Substitutions in a nanobody designed against a bacterial isomerase

The target is 5-carboxymethyl-2-hydroxymuconate delta isomerase from Streptomycetaceae.

Target sequence: MPHITVDYSPQLADAFDRPGFVRELHPLVREWVASRGVCKTFFRPAAETWVDASDGQLVAFVHIAIGLLPGRPEGLKARLSEEVLRLLDKHLRPVLGREVVRSAEVRDLTASYRLRTGW

Starting nanobody, numbered sequentially along the chain: EVQLVESGGGVVQPGRSLRLSCAASGFAVRDYYMHWVRQAPGKGLEWIGNIYPSGRTNYNPSLKSLVTISRDDSTNTLYLQMNSLRAEDTAIYYCARGRPGSASPSMESFTYWGKGTLVTVSS

Backbone model:
Amino acid sequence: MPHITVDYSPQLADAFDRPGFVRELHPLVREWVASRGVCKTFFRPAAETWVDASDGQLVAFVHIAIGLLPGRPEGLKARLSEEVLRLLDKHLRPVLGREVVRSAEVRDLTASYRLRTGW
Amino acid sequence: EVQLVESGGGVVQPGRSLRLSCAASGFAVRDYYMHWVRQAPGKGLEWIGNIYPSGRTNYNPSLKSLVTISRDDSTNTLYLQMNSLRAEDTAIYYCARGRPGSASPSMESFTYWGKGTLVTVSS
């Protein structure tokens, strides 16, 4: 039941192919961790950004957090984070004069996690 | 505390054989469905096979002729024998404990995993 959030600097909106990224991200995650559950991704443009001393004019960010049911080895989760960053770079065009800080992490969902599908 | 520790990985030449071990603690391997799983570089998880509490084994059909799973209850150790290794067998190999009472190869349901051992098949 992958639960994925993507926080990003809104200045990246034109450079970040979010639909294309998700189209590849969901199969990647499902195959990597052998998940058969619903894969969900939430894109959250940050209302205000600061990266180091910058207000985001020259430095922007993308951070990806992947929540999984617990039990997978830490090395497997770390390698998924690396693969997700490689995928991000295929869908995020360079922007002249702007540095983009990119990060990813995989974490365990808590035991209280519940999911319902269909309505 | 349940722990699984894989060993026996390393660099081997194509065509050779290799046996991996999985030392278990905190439970008896004969009481559970035990599984072997691998992950090749840049790829997803691939189920290799399992061994039942009874000693019966089942294998991924694509790997069935290449692998044998066995168990030594006196040392609480699970084994994976791999023969005629090829470059495509390069992967991190994991042992895992299945859900109590379930033979299912659904890796999402495995409750405990080892850290993995790397096998590199290279000339």

All structures and binding outcomes here are computational predictions, and none has been measured.

1. With Glu108→Thr in the binder, predicted affinity is lower than for the starting design. Glu108 sits in CDR3, the nanobody's third binding loop. It hydrogen-bonds to the target's Ser35 and to the backbone of target Met1 and Arg36, and it rests against target Ser35 and Leu69. The variant has no reliable modelled placement on the target, so its contacts are unknown, but threonine's neutral hydroxyl is plausibly a poor stand-in for a charged carboxylate. The starting design remains the current lead.

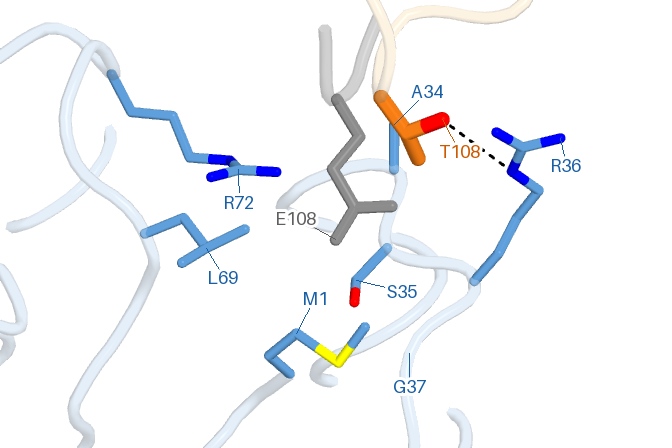
Glu108→Thr is shown with the old side chain in gray, the new one in orange, and target residues including Met1, Ser35 and Arg36 in blue. The close-ups each come from a single predicted structure, whose polar contacts are dashed; only those that persist from model to model count as bonds in the text.

2. Modelling suggests that, with Glu108→Ala and Thr111→Gln together, the binder loses affinity for the target. Alanine cannot make the side-chain hydrogen bonds of glutamate, while Thr111, also in CDR3, only grazes target Gly71 in the current lead. The new complex is too uncertain to inspect. Losing Glu108 seems the likelier cause, although this trial cannot separate the two substitutions. Neither is kept.

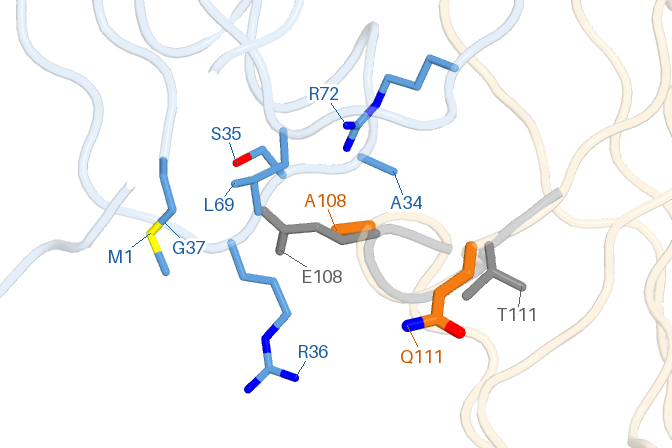
Glu108→Ala and Thr111→Gln are shown with target residues including Ser35, Arg36 and Leu69.

3. With Glu108→Asn, predicted binding goes down. Asparagine's amide can both donate and accept hydrogen bonds, yet no dependable arrangement emerges to replace the glutamate's contacts with target Met1, Ser35 and Arg36. Polarity alone therefore seems insufficient for these target loops, and Glu108 stays.

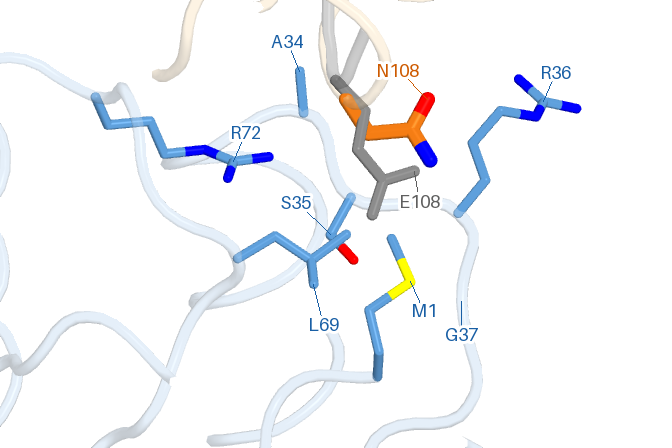
Glu108→Asn is drawn with the target's Met1, Ser35, Arg36 and nearby residues.

4. The Glu108→Leu variant is expected to bind less strongly than the current lead. Leucine could in principle take over the glutamate's packing against target Leu69, but its side chain offers no hydrogen bond to target Ser35 or the nearby backbone. How the variant sits on the target is unresolved. A reasonable inference is that hydrophobic bulk cannot make up for leaving polar groups without a partner, and the substitution is dropped.

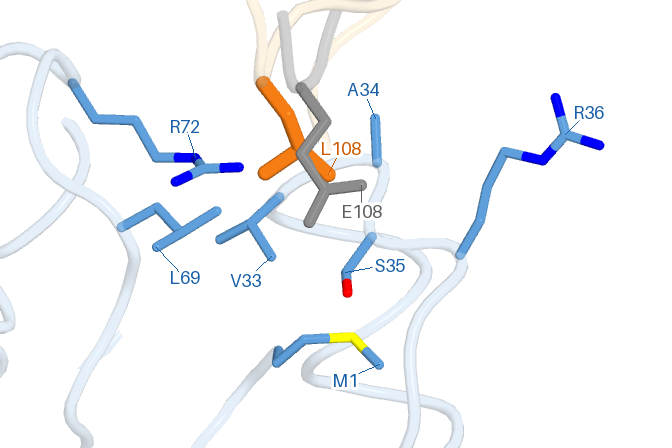
Glu108→Leu appears with target residues including Val33, Ser35 and Leu69.

5. In predicted binding, Met107→Val makes the binder inferior to the current lead. Met107, in CDR3, lies against the small nonpolar side chain of target Ala34. Valine is also nonpolar, but it is shorter and may fill that space less well. This remains a guess, because the variant cannot be placed with confidence. Met107 is retained.

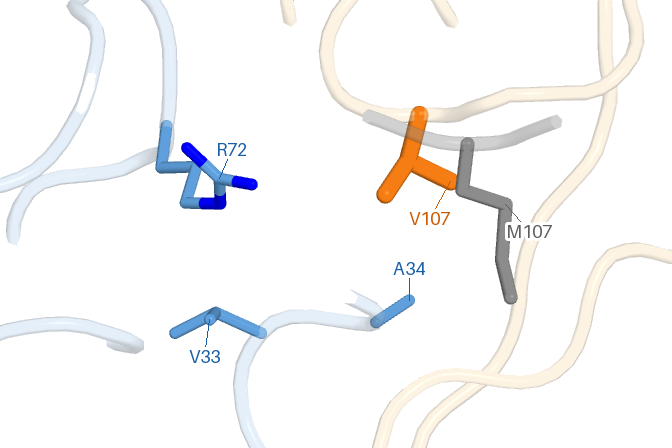
Met107→Val is shown with target Val33, Ala34 and Arg72.

6. In silico, the affinity of the variant carrying Ser104→Ala and Met107→Ile is about on par with the current lead. CDR3 position 104 makes no lasting contact with the target as either serine or alanine. Ile107 packs against target Ala34 as methionine does, which suggests that a nonpolar side chain of similar volume can serve here, though the two substitutions are not tested apart. The current lead is unchanged.

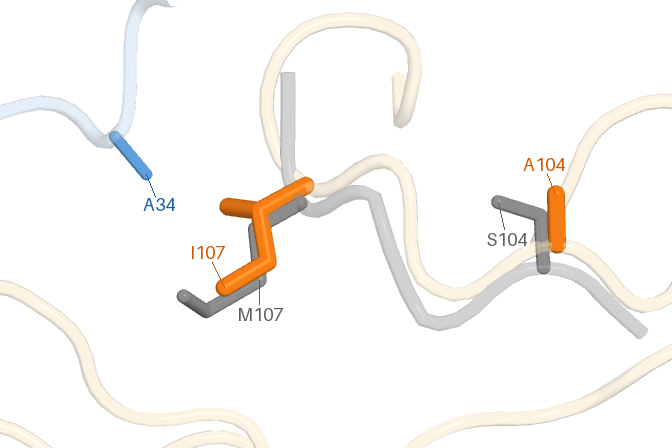
Ser104→Ala and Met107→Ile are shown with target Ala34.

7. For Glu108→Arg, computed affinity is lower than that of the current lead. Arginine replaces a negative hydrogen-bond acceptor with a longer, positive donor, and no trustworthy binding geometry results. It probably cannot reproduce the glutamate's bonds to the target backbone, and its charge may be unwelcome near the target's own Arg36 and Arg72. It is not carried forward.

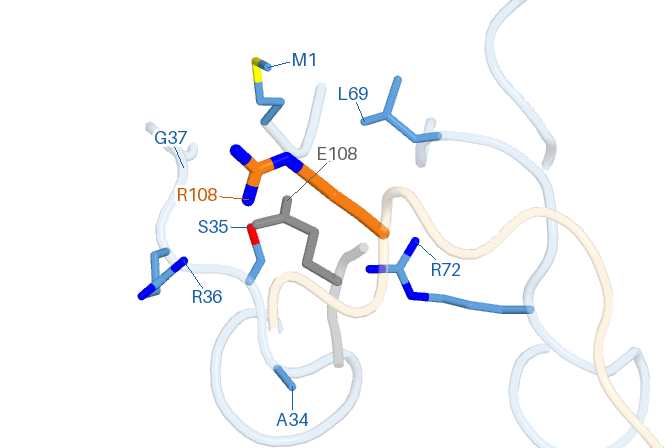
Glu108→Arg is drawn with target residues including Ser35, Arg36 and Arg72.

8. Modelling suggests that, upon Ser106→Asp, the binder gains affinity. Ser106, in CDR3, has no consistent partner on the target, whereas Asp106 packs against target Arg36 and forms a salt bridge with it. The gain likely comes from giving an idle position a negative charge that complements the arginine. The variant with Asp106 becomes the current lead.

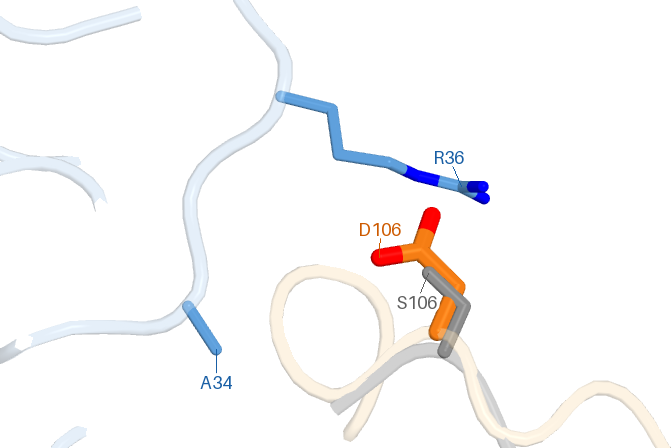
Ser106→Asp is shown with target Ala34 and Arg36.

9. When Glu108→Leu is made with Asp106 in place, predicted binding goes down sharply. Leucine again removes the group that hydrogen-bonds to target Met1, Ser35 and Arg36, and again the modelled complex is unreliable. Evidently the acid at position 106 does not substitute for the one at 108, so the current lead keeps both.

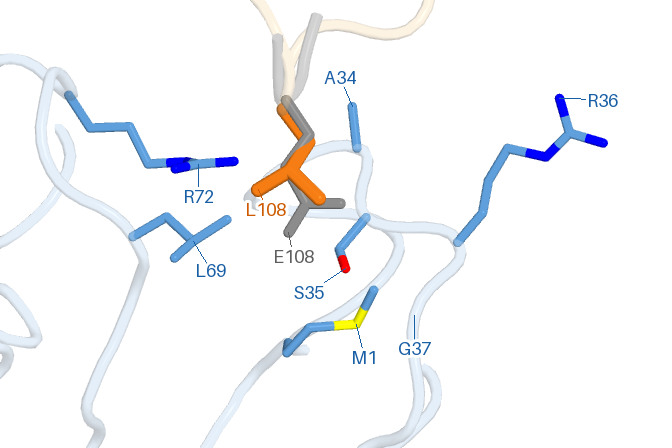
Glu108→Leu is drawn with target residues including Met1, Arg36 and Leu69.

10. The Met107→Tyr variant is predicted to bind less strongly than the current lead. Tyrosine still packs against target Ala34, but the neighbouring binder residue Glu108 loses its hydrogen bond to the backbone of target Met1. The bulky ring may shift the loop slightly, so a substitution can keep its own contact while disturbing another. Met107 stays.

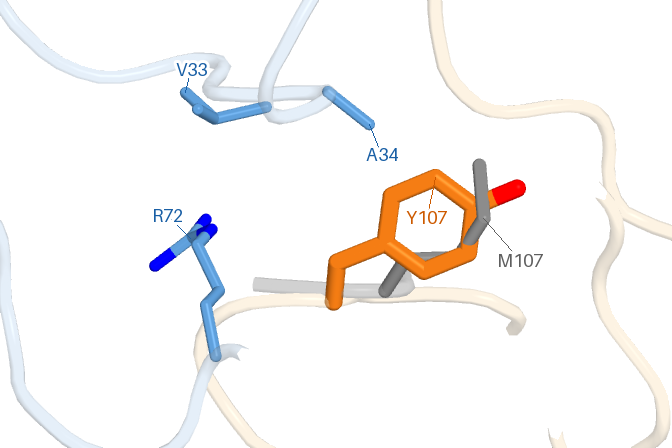
Met107→Tyr appears with target Val33, Ala34 and Arg72.

11. Together, Asp106→Arg and Glu108→Met are expected to make the binder far inferior to the current lead. The first puts a positive charge where aspartate pairs with target Arg36, and the second removes the carboxylate that bonds to target Ser35 and the nearby backbone. Either could be harmful. With both made at once and no credible model of the complex, the loss cannot be divided between them, and both are discarded.

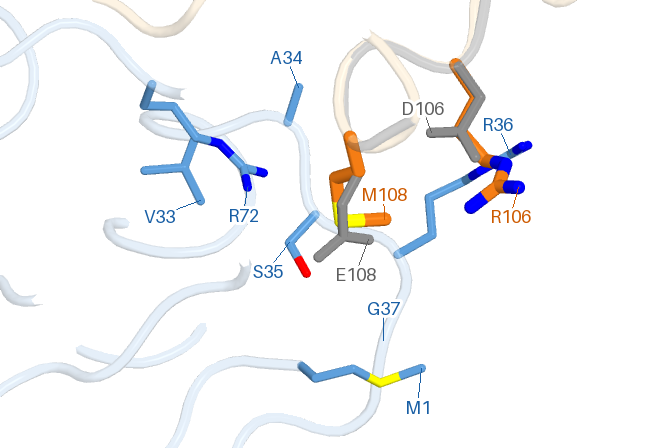
The variant with Asp106→Arg and Glu108→Met is laid onto the earlier design's pose, with target residues including Ser35, Arg36 and Arg72.

12. In silico, the affinity of the Glu108→Ile variant declines steeply relative to the current lead. Isoleucine's side chain can make none of the glutamate's hydrogen bonds, and the variant finds no convincing position on the target. The same amino acid appears tolerated at position 107 in trial 6, a reminder that adjacent loop positions can face very different chemistry. The current lead stands.

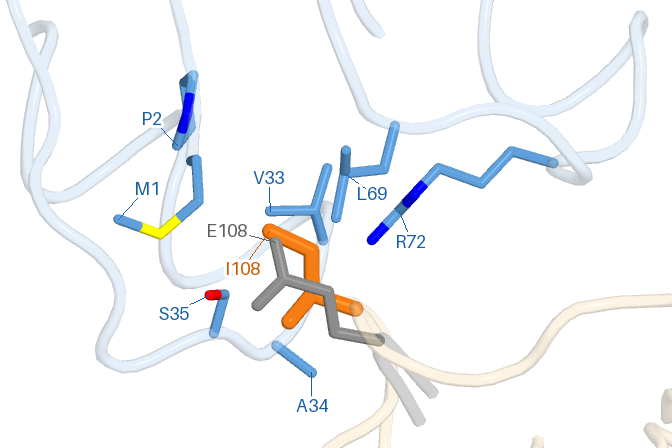
Glu108→Ile is shown with target residues including Met1, Pro2, Ser35 and Leu69.

13. With Glu108→Ser, predicted affinity is lower than for the current lead. Serine is small and polar, so crowding is an unlikely explanation. More probably its hydroxyl cannot hold target Ser35 and the surrounding backbone as a carboxylate does, although the model is too uncertain to show serine's contacts. The substitution is set aside.

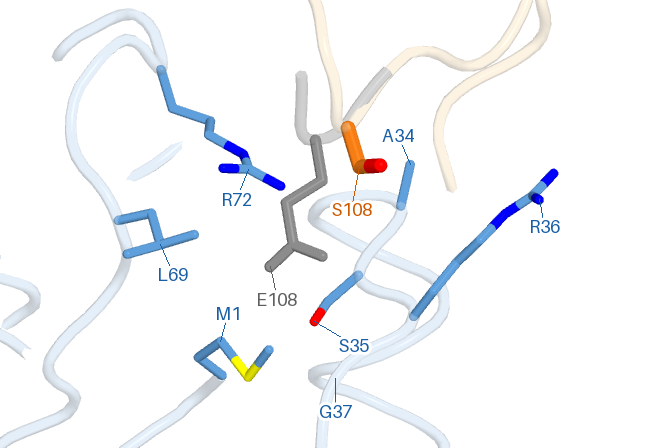
Glu108→Ser is drawn with target residues including Met1, Ser35 and Arg36.

14. Modelling suggests that, upon Glu108→Asp, the binder gains a great deal of affinity. Aspartate keeps the carboxylate on a side chain one methylene shorter. It gives up the hydrogen bond to target Met1, but retains those to Ser35 and the Arg36 backbone, still packs against Ser35 and Leu69, and adds a salt bridge with target Arg72. In the binder's framework, Leu45 also gains a backbone-to-backbone hydrogen bond with target Trp32. The shorter acid may position its charge better and let the framework settle against the target. This variant, with Asp106 and Asp108, becomes the current lead.

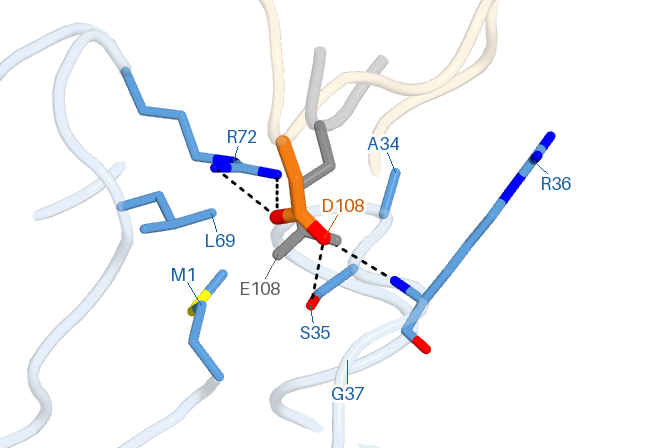
Glu108→Asp is shown with target residues including Ser35, Arg36, Leu69 and Arg72.

15. With Ser109→Tyr and Thr111→Ile, both in CDR3, predicted binding goes up. Ser109 has no steady hold on the target, whereas Tyr109 packs against target Leu69. Ile111 only brushes target Pro70 and Gly71, as threonine does. Elsewhere, the packing of binder Asp106 against target Arg36 is regained. An aromatic ring covering a nonpolar leucine is a plausible source of the improvement, but neither substitution is tested alone, so the credit belongs to the pair. Both enter the current lead.

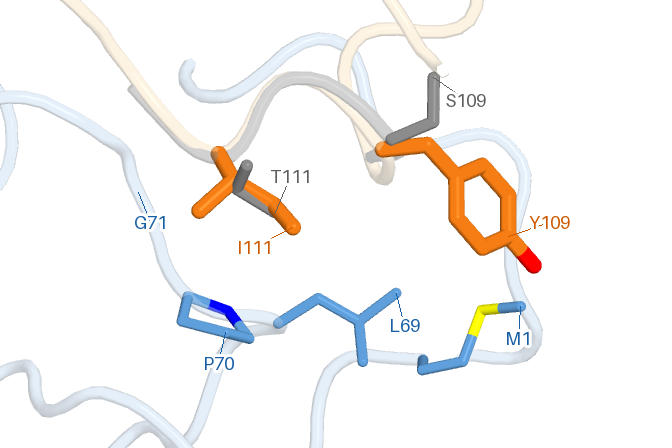
Ser109→Tyr and Thr111→Ile are drawn with target Met1, Leu69, Pro70 and Gly71.

16. The Asp108→Asn variant is predicted to bind far less strongly than the current lead. Asparagine still touches target Leu69, but the salt bridge with target Arg72 becomes a hydrogen bond, and the contacts with target Ser35 and the Arg36 backbone disappear. The losses spread: binder Leu45 no longer hydrogen-bonds to target Trp32, and binder Asp106 and Trp113 stop packing against target Arg36 and Arg72, respectively. Since asparagine has nearly the shape of aspartate, the comparison points to the charged carboxylate as the important feature. Asp108 is kept.

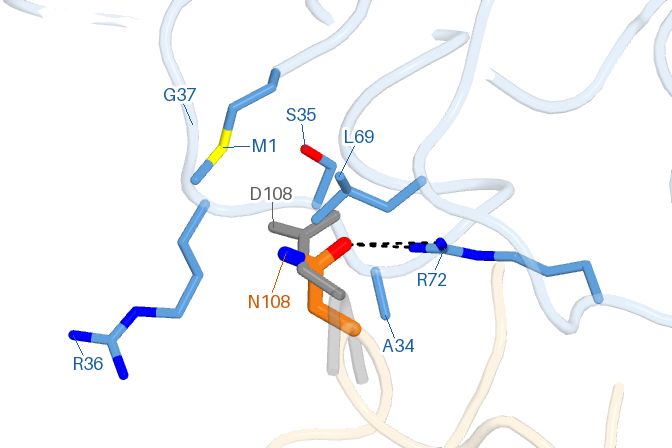
Asp108→Asn is shown with target residues including Ser35, Arg36, Leu69 and Arg72.

The best design of the series is the one from trial 15, which carries Ser106→Asp, Glu108→Asp, Ser109→Tyr and Thr111→Ile. Its predicted binding is far better than that of the starting design, and its interface is modelled with confidence.

Final sequence: EVQLVESGGGVVQPGRSLRLSCAASGFAVRDYYMHWVRQAPGKGLEWIGNIYPSGRTNYNPSLKSLVTISRDDSTNTLYLQMNSLRAEDTAIYYCARGRPGSASPDMDYFIYWGKGTLVTVSS

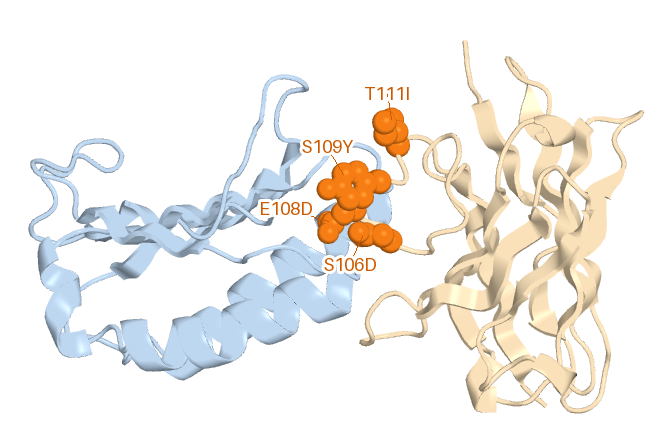
The whole final complex is shown with the target in pale blue, the binder in pale orange and the side chains that differ from the start as orange spheres.

Against this target, the predictions favor above all a carboxylate at binder position 108, where it meets target Ser35 and the Arg36 backbone. Aspartate, which also pairs with target Arg72, is strongly preferred to glutamate. A second aspartate at 106 is favored beside target Arg36, although the final model shows only packing there, without the salt bridge of trial 8. Position 107 suits a medium-sized nonpolar side chain against target Ala34, either methionine or apparently isoleucine. Tyrosine at 109, lying on target Leu69, is favored in combination with isoleucine at 111.

The framework carries the rest of the modelled interface. Binder Gln39 and Tyr94 hydrogen-bond to target Arg79 and pack against target Trp32 and Pro73, respectively. Binder Leu45 makes backbone hydrogen bonds with target Glu31 and Trp32 while resting on Val33, Ala34 and Leu76, and binder Trp113 covers target Gly71, Arg72 and Pro73. No trial varies these framework positions, so the case for keeping their polar, aliphatic and aromatic groups rests on their contacts alone.

The predictions disfavor the smaller valine and the bulkier tyrosine at 107. A positive charge at 106 is suspect, though it is tried only alongside another substitution. The clearest thing to avoid is losing the acid at 108, since every variant with a neutral or positive residue there has weaker predicted binding, even when the replacement closely matches aspartate in shape.